# Substitutions in a helical minibinder against a Sphingomonas NTF2 family protein

The binder covered a surface formed mainly by β-strands and adjoining loops, where nonpolar side chains lay among charged and polar ones. The target was a nuclear transport factor 2 (NTF2) family protein from an unclassified Sphingomonas, and the binder was a 65-residue miniprotein that met it with three helices. All structures and binding effects described here were computed, and none was measured.

Target sequence: MRFTSATTVMLFLASSTAWAKPPSIEAQLIDREKQSWAAWQGQDVAFWKRHLSTDHVEIDGPNGPQDRDYVINGVANRKCSVASYNLGSFTFRQLGPDAGMLVYRATQEFACGDKHIPNSGWVTSLYQRRGGRWLNVLFEHLLIPPPKPAEPAKG

Starting binder: MDRPYRRIESLRKSLGPEAIREIYKFLYSLISKIPSSSSDESSAEERKSLEYQFESIAKLLRRRR

Computed backbone of the complex, before any changes:
Amino acid sequence: MRFTSATTVMLFLASSTAWAKPPSIEAQLIDREKQSWAAWQGQDVAFWKRHLSTDHVEIDGPNGPQDRDYVINGVANRKCSVASYNLGSFTFRQLGPDAGMLVYRATQEFACGDKHIPNSGWVTSLYQRRGGRWLNVLFEHLLIPPPKPAEPAKG
Amino acid sequence: MDRPYRRIESLRKSLGPEAIREIYKFLYSLISKIPSSSSDESSAEERKSLEYQFESIAKLLRRRR
Repeated sequence: MRFTSATTVMLFLASSTAWAKPPSIEAQLIDREKQSWAAWQGQDVAFWKRHLSTDHVEIDGPNGPQDRDYVINGVANRKCSVASYNLGSFTFRQLGPDAGMLVYRATQEFACGDKHIPNSGWVTSLYQRRGGRWLNVLFEHLLIPPPKPAEPAKG
Repeated sequence: MDRPYRRIESLRKSLGPEAIREIYKFLYSLISKIPSSSSDESSAEERKSLEYQFESIAKLLRRRR
């Protein structure tokens, strides 16, 4: 008869997580911006209702400024899927203790039935902390025109 | 009633003049970092796109007098 009586000392290290510093405001806002794109892709209306301030301004190209409901309806009623997206080239500026702005590059591809429609452009996204929560108060995604077609090597 | 104007005014008021000044400084500093080579049409279009985007934000936040 062989019993190895190994007393397993379960070290609960959960208390050591109490020492972790909170992420920087920059890291928090980049993470929230990334969450918003996942929510955009997933048509997560509940996220967008929590994300947008009541006075949110959305700049939609030549259509002029749009409001919070415009954005939420766009999320809820989008017919094409967002097949993929990529975010990069983030730049951050803190605008005081309760405001921060991101500028970054975004690309995405819509799938509309069998058609795939890519777009690419710059995003400017402004956050303000209100009642201890970061809310998005201004957003613009301006598309960069497609690059010129490559010239054929020989005419 | 001008709902977009009142919403814009609310945003301007909540940000305050110091934050708005920092926004202008940030956006124009980013434009200055894009290569301005006239021989690279892709960079020129990218710069122009950022300039249009930043001007639309600047116009939005400009105080009316």

Each candidate was made from, and compared with, the parent, meaning the best design up to that point. Substitutions always refer to the binder.

## I8E, E46P and Q53R

I8 in helix 1 touched target P65. In helix 3, E46 paired with target R105 and lay against W122, while Q53 hydrogen-bonded to T124 and the backbone of W122 and E140. The candidate was strongly disfavored by the calculation. E8 still reached P65, but P46 lost the salt bridge, and R53 kept only its W122 hydrogen bond. Proline may also have strained the helix.

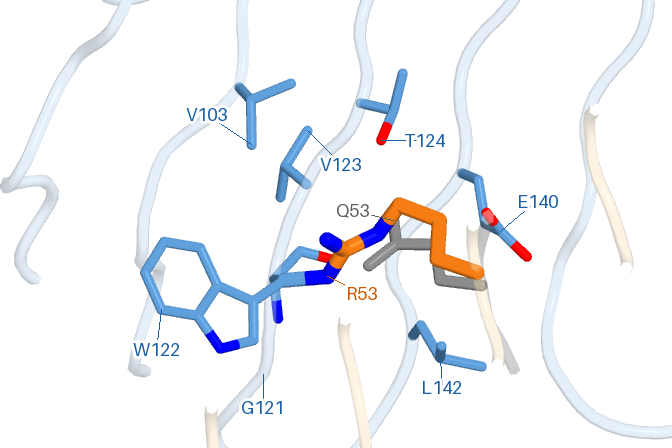
Q53R beside target W122, T124 and E140, with the old side chain in gray, the new one in orange and target residues in blue. The close-ups each come from a single predicted structure, whose polar contacts are dashed; a bond that most other predictions lack is treated as absent in the text.

## F26W and Q53Y

F26 in helix 2 rested on target T91, F92, R93, M101 and V103, and Q53 sat among target W122, T124, E140 and L142. The pair was predicted to bind far worse. No reliable bound arrangement emerged, so overcrowding by the larger rings remained a conjecture.

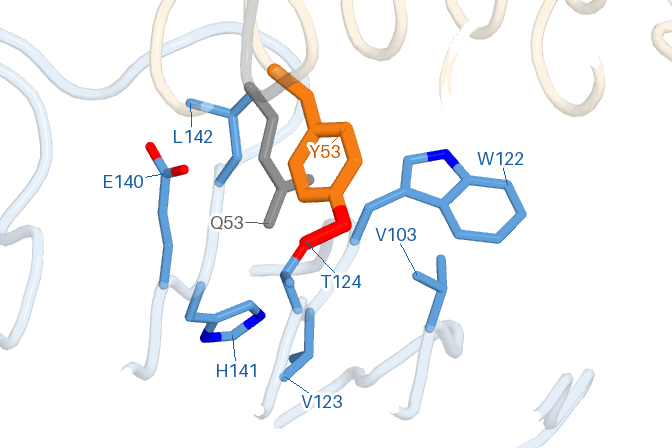
Q53Y with target W122, T124, E140 and L142.

## L15K, E22Y and L30I

L15 in helix 1 contacted target L126 and Q128. In helix 2, E22 formed a salt bridge with target R93, and L30 met T91 and V103. These substitutions were expected to reduce affinity sharply. The binder could not be placed with confidence, although putting a charge at a nonpolar contact and removing an ion pair were plausible costs.

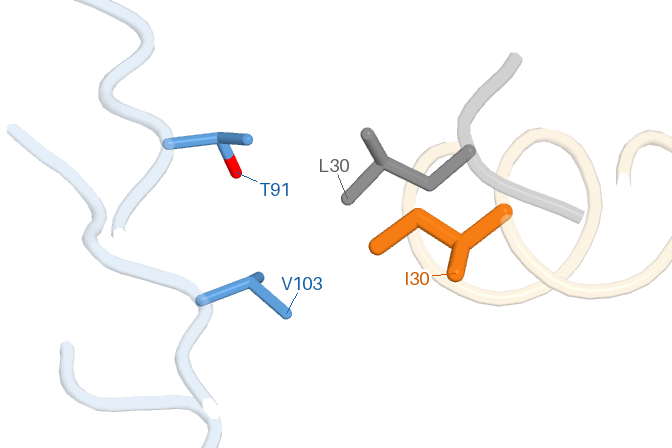
L30I with target T91 and V103.

## E46M, L50V and I57V

Along helix 3, E46 engaged target R105 and W122, L50 leaned on W122, and I57 contacted T124 and L138. Predicted binding was much worse. M46 touched target I144 and lost the salt bridge, while both valines kept their predecessors' partners. The missing ion pair or thinner packing could have been responsible.

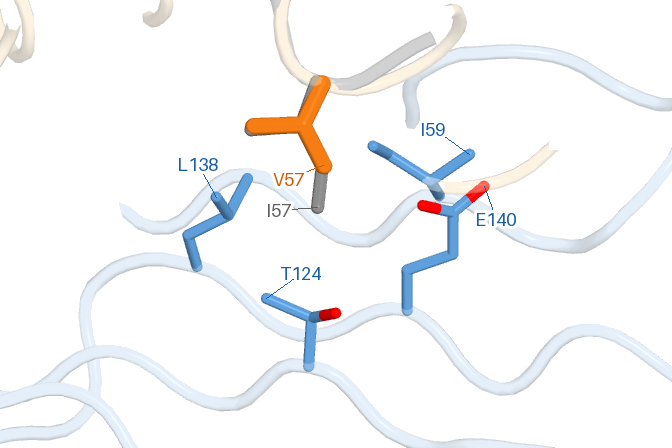
I57V with target T124, L138 and E140.

## L11I and S49T

L11 in helix 1 lay against target V137, and S49 in helix 3 against target I144. The calculation favored this candidate, which became the parent. I11 additionally reached target D55 and V57, and T49 added W122 and L142, although binder I8 and L60 lost some packing. The β-branched side chains may have fitted these largely nonpolar patches more closely, but their contributions were not separated.

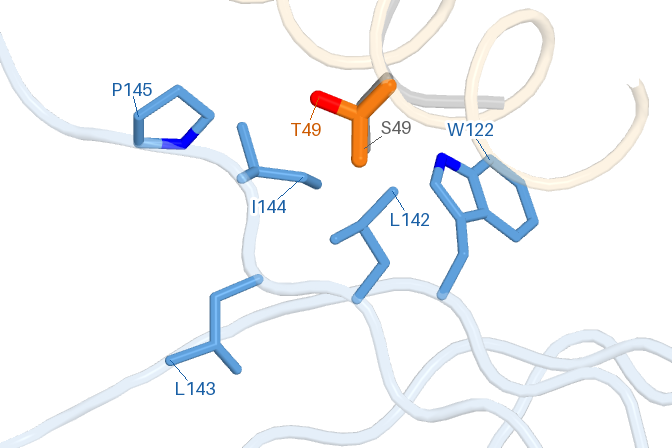
S49T with target W122, L142 and I144.

## F26L and L30I

F26 spanned the target patch from T91–R93 to M101 and V103, with L30 next to it on T91 and V103. A large loss of affinity was predicted. I30 kept its partners, but L26 no longer reached F92, and binder S14 lost a backbone hydrogen bond to target Q128. Leucine perhaps covered this patch less well than a flat ring.

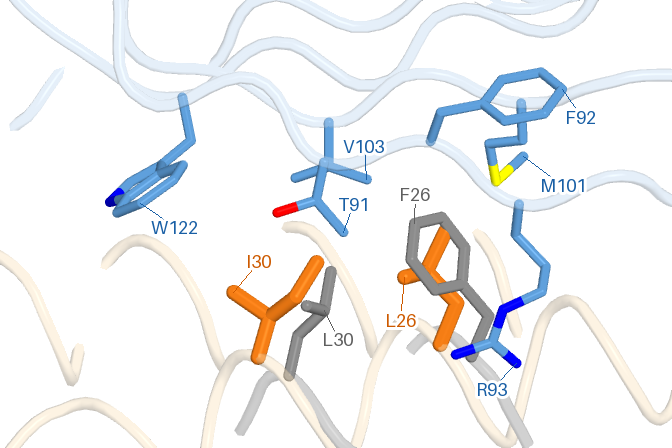
F26L and L30I with target T91, F92, R93, M101 and V103.

## I11A and I23F

I11 contacted target D55, V57 and V137, while I23 in helix 2 contacted target L95, M101 and L126. The candidate was heavily disfavored by the calculation and gave no dependable model of the complex. Alanine might have left a gap, or phenylalanine might have been too bulky.

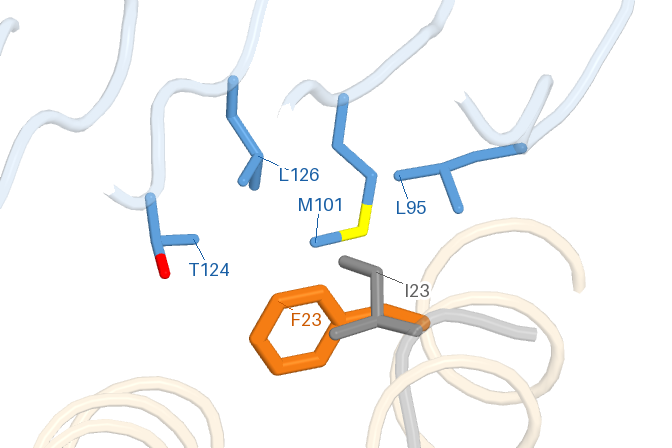
I23F with target L95, M101 and L126.

## Q53D and I57T

Q53 hydrogen-bonded to target W122, T124 and E140, and I57 lay on T124. This candidate was predicted to bind worse. D53 kept the T124 bond but lost the backbone bonds and brought a negative charge close to target E140. Repulsion was a likely cost, which a new hydrogen bond from T57 to E140 apparently did not offset.

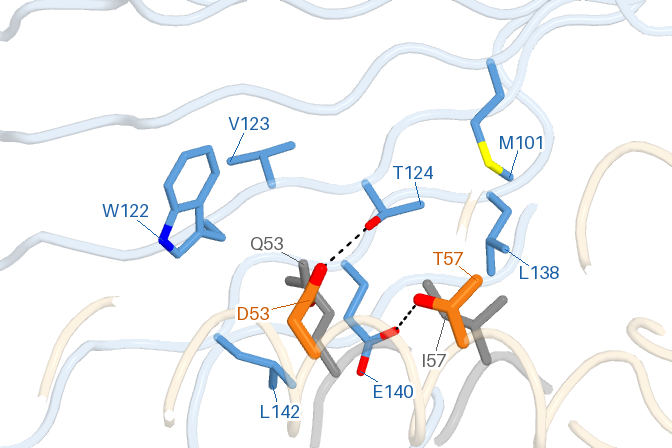
Q53D and I57T with target W122, T124 and E140.

## F26I, L50F and S56N

F26 covered the patch around target F92, L50 touched target W122, and S56 in helix 3 hydrogen-bonded to target E140. The set was expected to reduce affinity greatly. N56 preserved the bond and F50 added target V103, but I26 retained only R93 and M101. Reduced coverage at position 26 again offered a possible explanation.

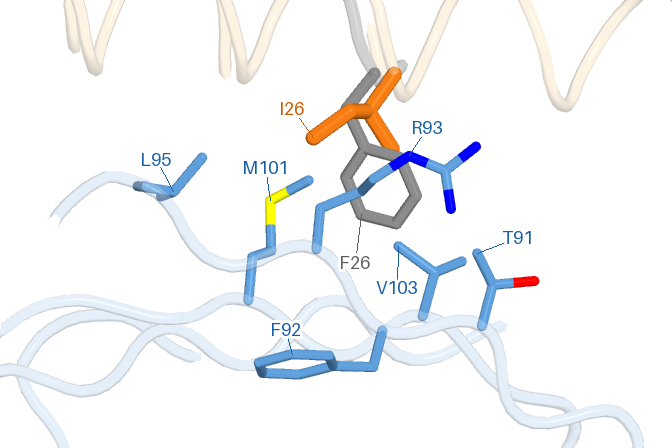
F26I with target T91, F92, R93, M101 and V103.

## P4I, S29E and F54L

P4 in helix 1 touched target P65, S29 in helix 2 grazed target R93, and F54 in helix 3 rested on target V103. The combination was expected to enhance affinity and became the parent, retaining I11 and T49. I4 extended across target P65, Q66 and D67, and E29 formed a salt bridge with R93, whereas L54 only brushed V103 and T124. Binder E41 also gained contacts with target P147 and K148. The wider packing and added ion pair probably helped, though neither was tested alone.

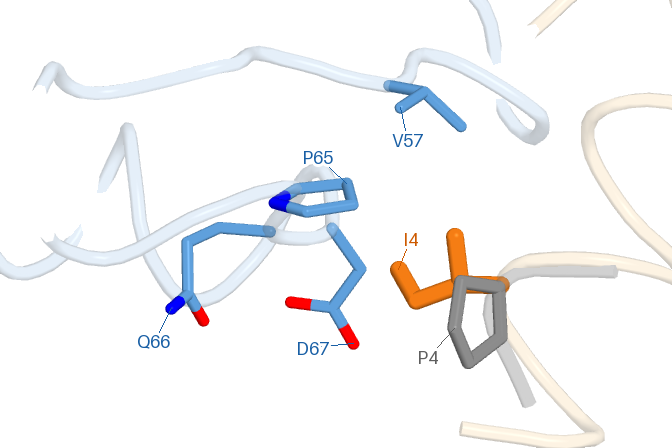
P4I with target P65, Q66 and D67.

## R7L, Y52K and I57V

R7 in helix 1 lay against target D55, V57 and D67. In helix 3, Y52 touched target L142, and I57 met T124, L138 and E140. Predicted binding was essentially unchanged, and the parent was kept. L7 and K52 held the same partners, while V57 of the binder lost target L138. Binder L60 picked up L138 and binder R3 paired with target D67, possibly compensating.

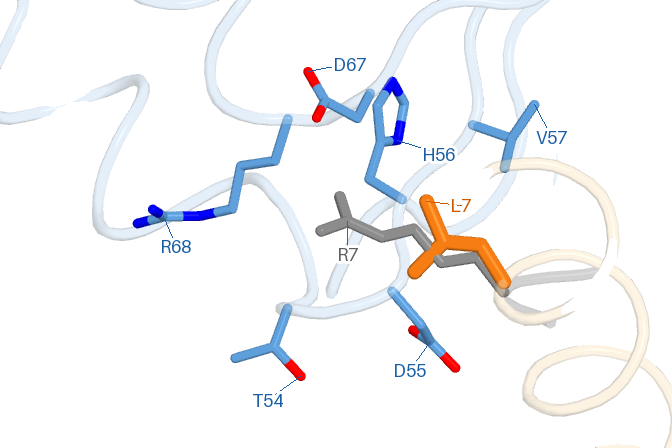
R7L with target D55, V57 and D67.

## R7L and I57V

R7 again started on target D55, V57 and D67, and I57 on T124, L138 and E140. The calculation strongly disfavored this pair. L7 shifted to target V57 and L138, and the valine at position 57 made no stable contact. Only Y52K distinguished this candidate from the preceding one, so lysine seemed to help in this background, for reasons its own contacts did not reveal.

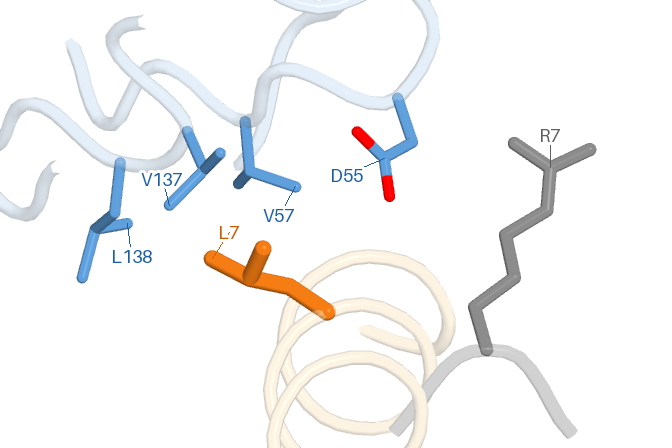
R7L with target D55, V57, V137 and L138, with the parent binder superimposed on the new pose.

## R7K and L61K

R7 contacted target D55, V57 and D67, and L61 in helix 3 contacted target L138. The candidate was predicted to bind much worse. K7 lost target V57, K61 had no lasting partner, and binder E41 disengaged from target P147 and K148. Lysine may have been a poor match for the nonpolar surface at L138.

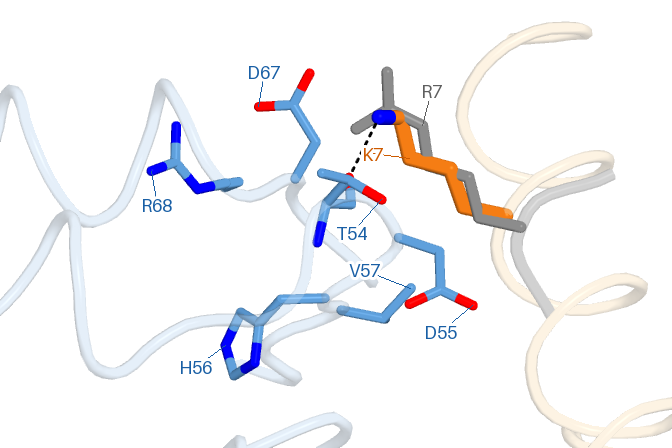
R7K with target D55, V57 and D67.

## E41W and Q53N

E41 in helix 3 touched target P147 and hydrogen-bonded to the K148 backbone. Q53 bonded to target W122 and T124. Little change in affinity was expected, and the parent stayed. W41 made no persistent contact, suggesting that this peripheral site mattered little. N53, a shorter neutral amide, still bonded to W122 and T124, and binder R3 paired with target D67.

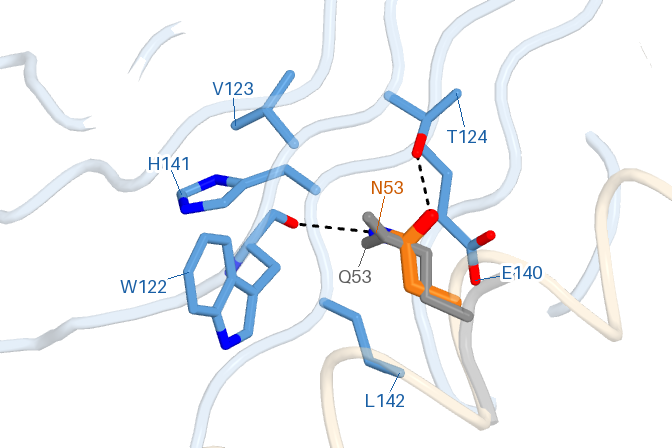
Q53N with target W122, T124, E140 and L142.

## R7F, E22S and I57V

R7 sat by target D55, V57 and D67, E22 paired with target R93 and touched L95, and I57 met T124, L138 and E140. Modelled binding was far worse, with no trustworthy placement of the binder. Serine could not have kept the salt bridge, but the cause was unresolved.

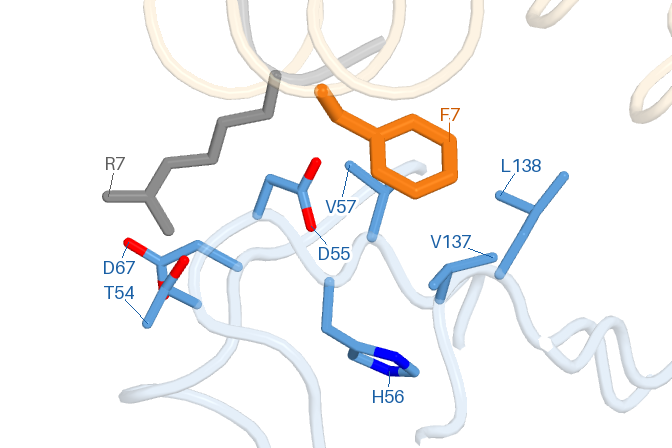
R7F with target D55, V57 and D67, with the candidate superimposed on the parent's pose.

## R7L and Q53G

R7 contacted target D55, V57 and D67, while Q53 bonded to target W122 and T124 and touched V123, E140 and L142. The calculation neither favored nor disfavored the candidate, and the parent was retained. L7 kept D55 and V57, and G53 barely reached E140 and L142. The hydrogen bonds of Q53 thus appeared dispensable here, perhaps because binder R3 again paired with target D67.

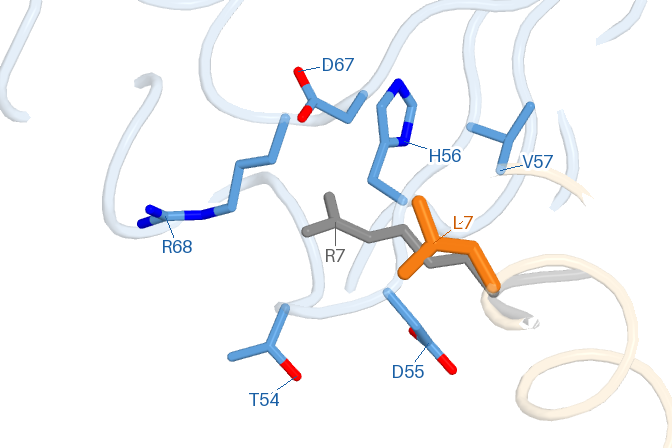
R7L with target D55, V57 and D67.

## Final design

The best design carried P4I, L11I, S29E, S49T and F54L. It was predicted to bind better than the starting design, and its interface was modelled with confidence.

Final binder: MDRIYRRIESIRKSLGPEAIREIYKFLYELISKIPSSSSDESSAEERKTLEYQLESIAKLLRRRR

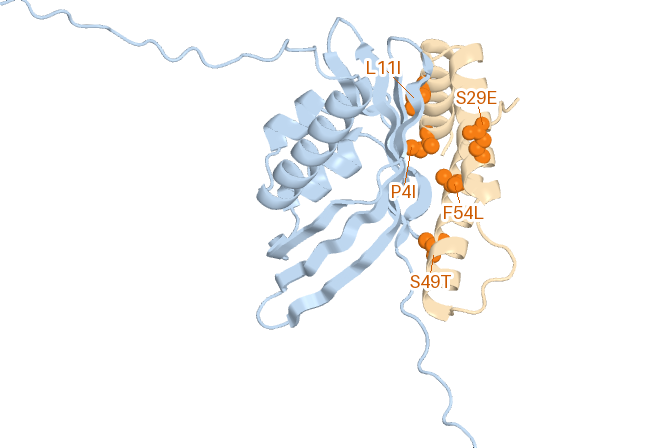
The final complex, with the target in pale blue, the binder in pale orange and side chains that differ from the start as orange spheres.

## What the predictions favored on this target

The predictions favored close-fitting, largely nonpolar side chains on all three helices: I4 on target P65–D67, I11 on V57 and V137, I23 on L95, M101 and L126, F26 on the patch around F92, and T49 on W122, L142 and I144. Around these, the preferred design placed acidic E22 and E29 against target R93 and E46 against R105. Because substitutions always came in groups, these preferences were inferences.

Every candidate that replaced F26, E22, L30 or E46 was strongly disfavored, arguing for keeping them. Isoleucine was the safer choice at position 57 and leucine at 61, both near target L138. Positions 7 and 41 tolerated change in some combinations. Position 53 accepted glutamine, asparagine or glycine, whereas arginine, tyrosine and aspartate appeared only in disfavored candidates, so the predictions argued against extra bulk or charge beside target W122 and E140.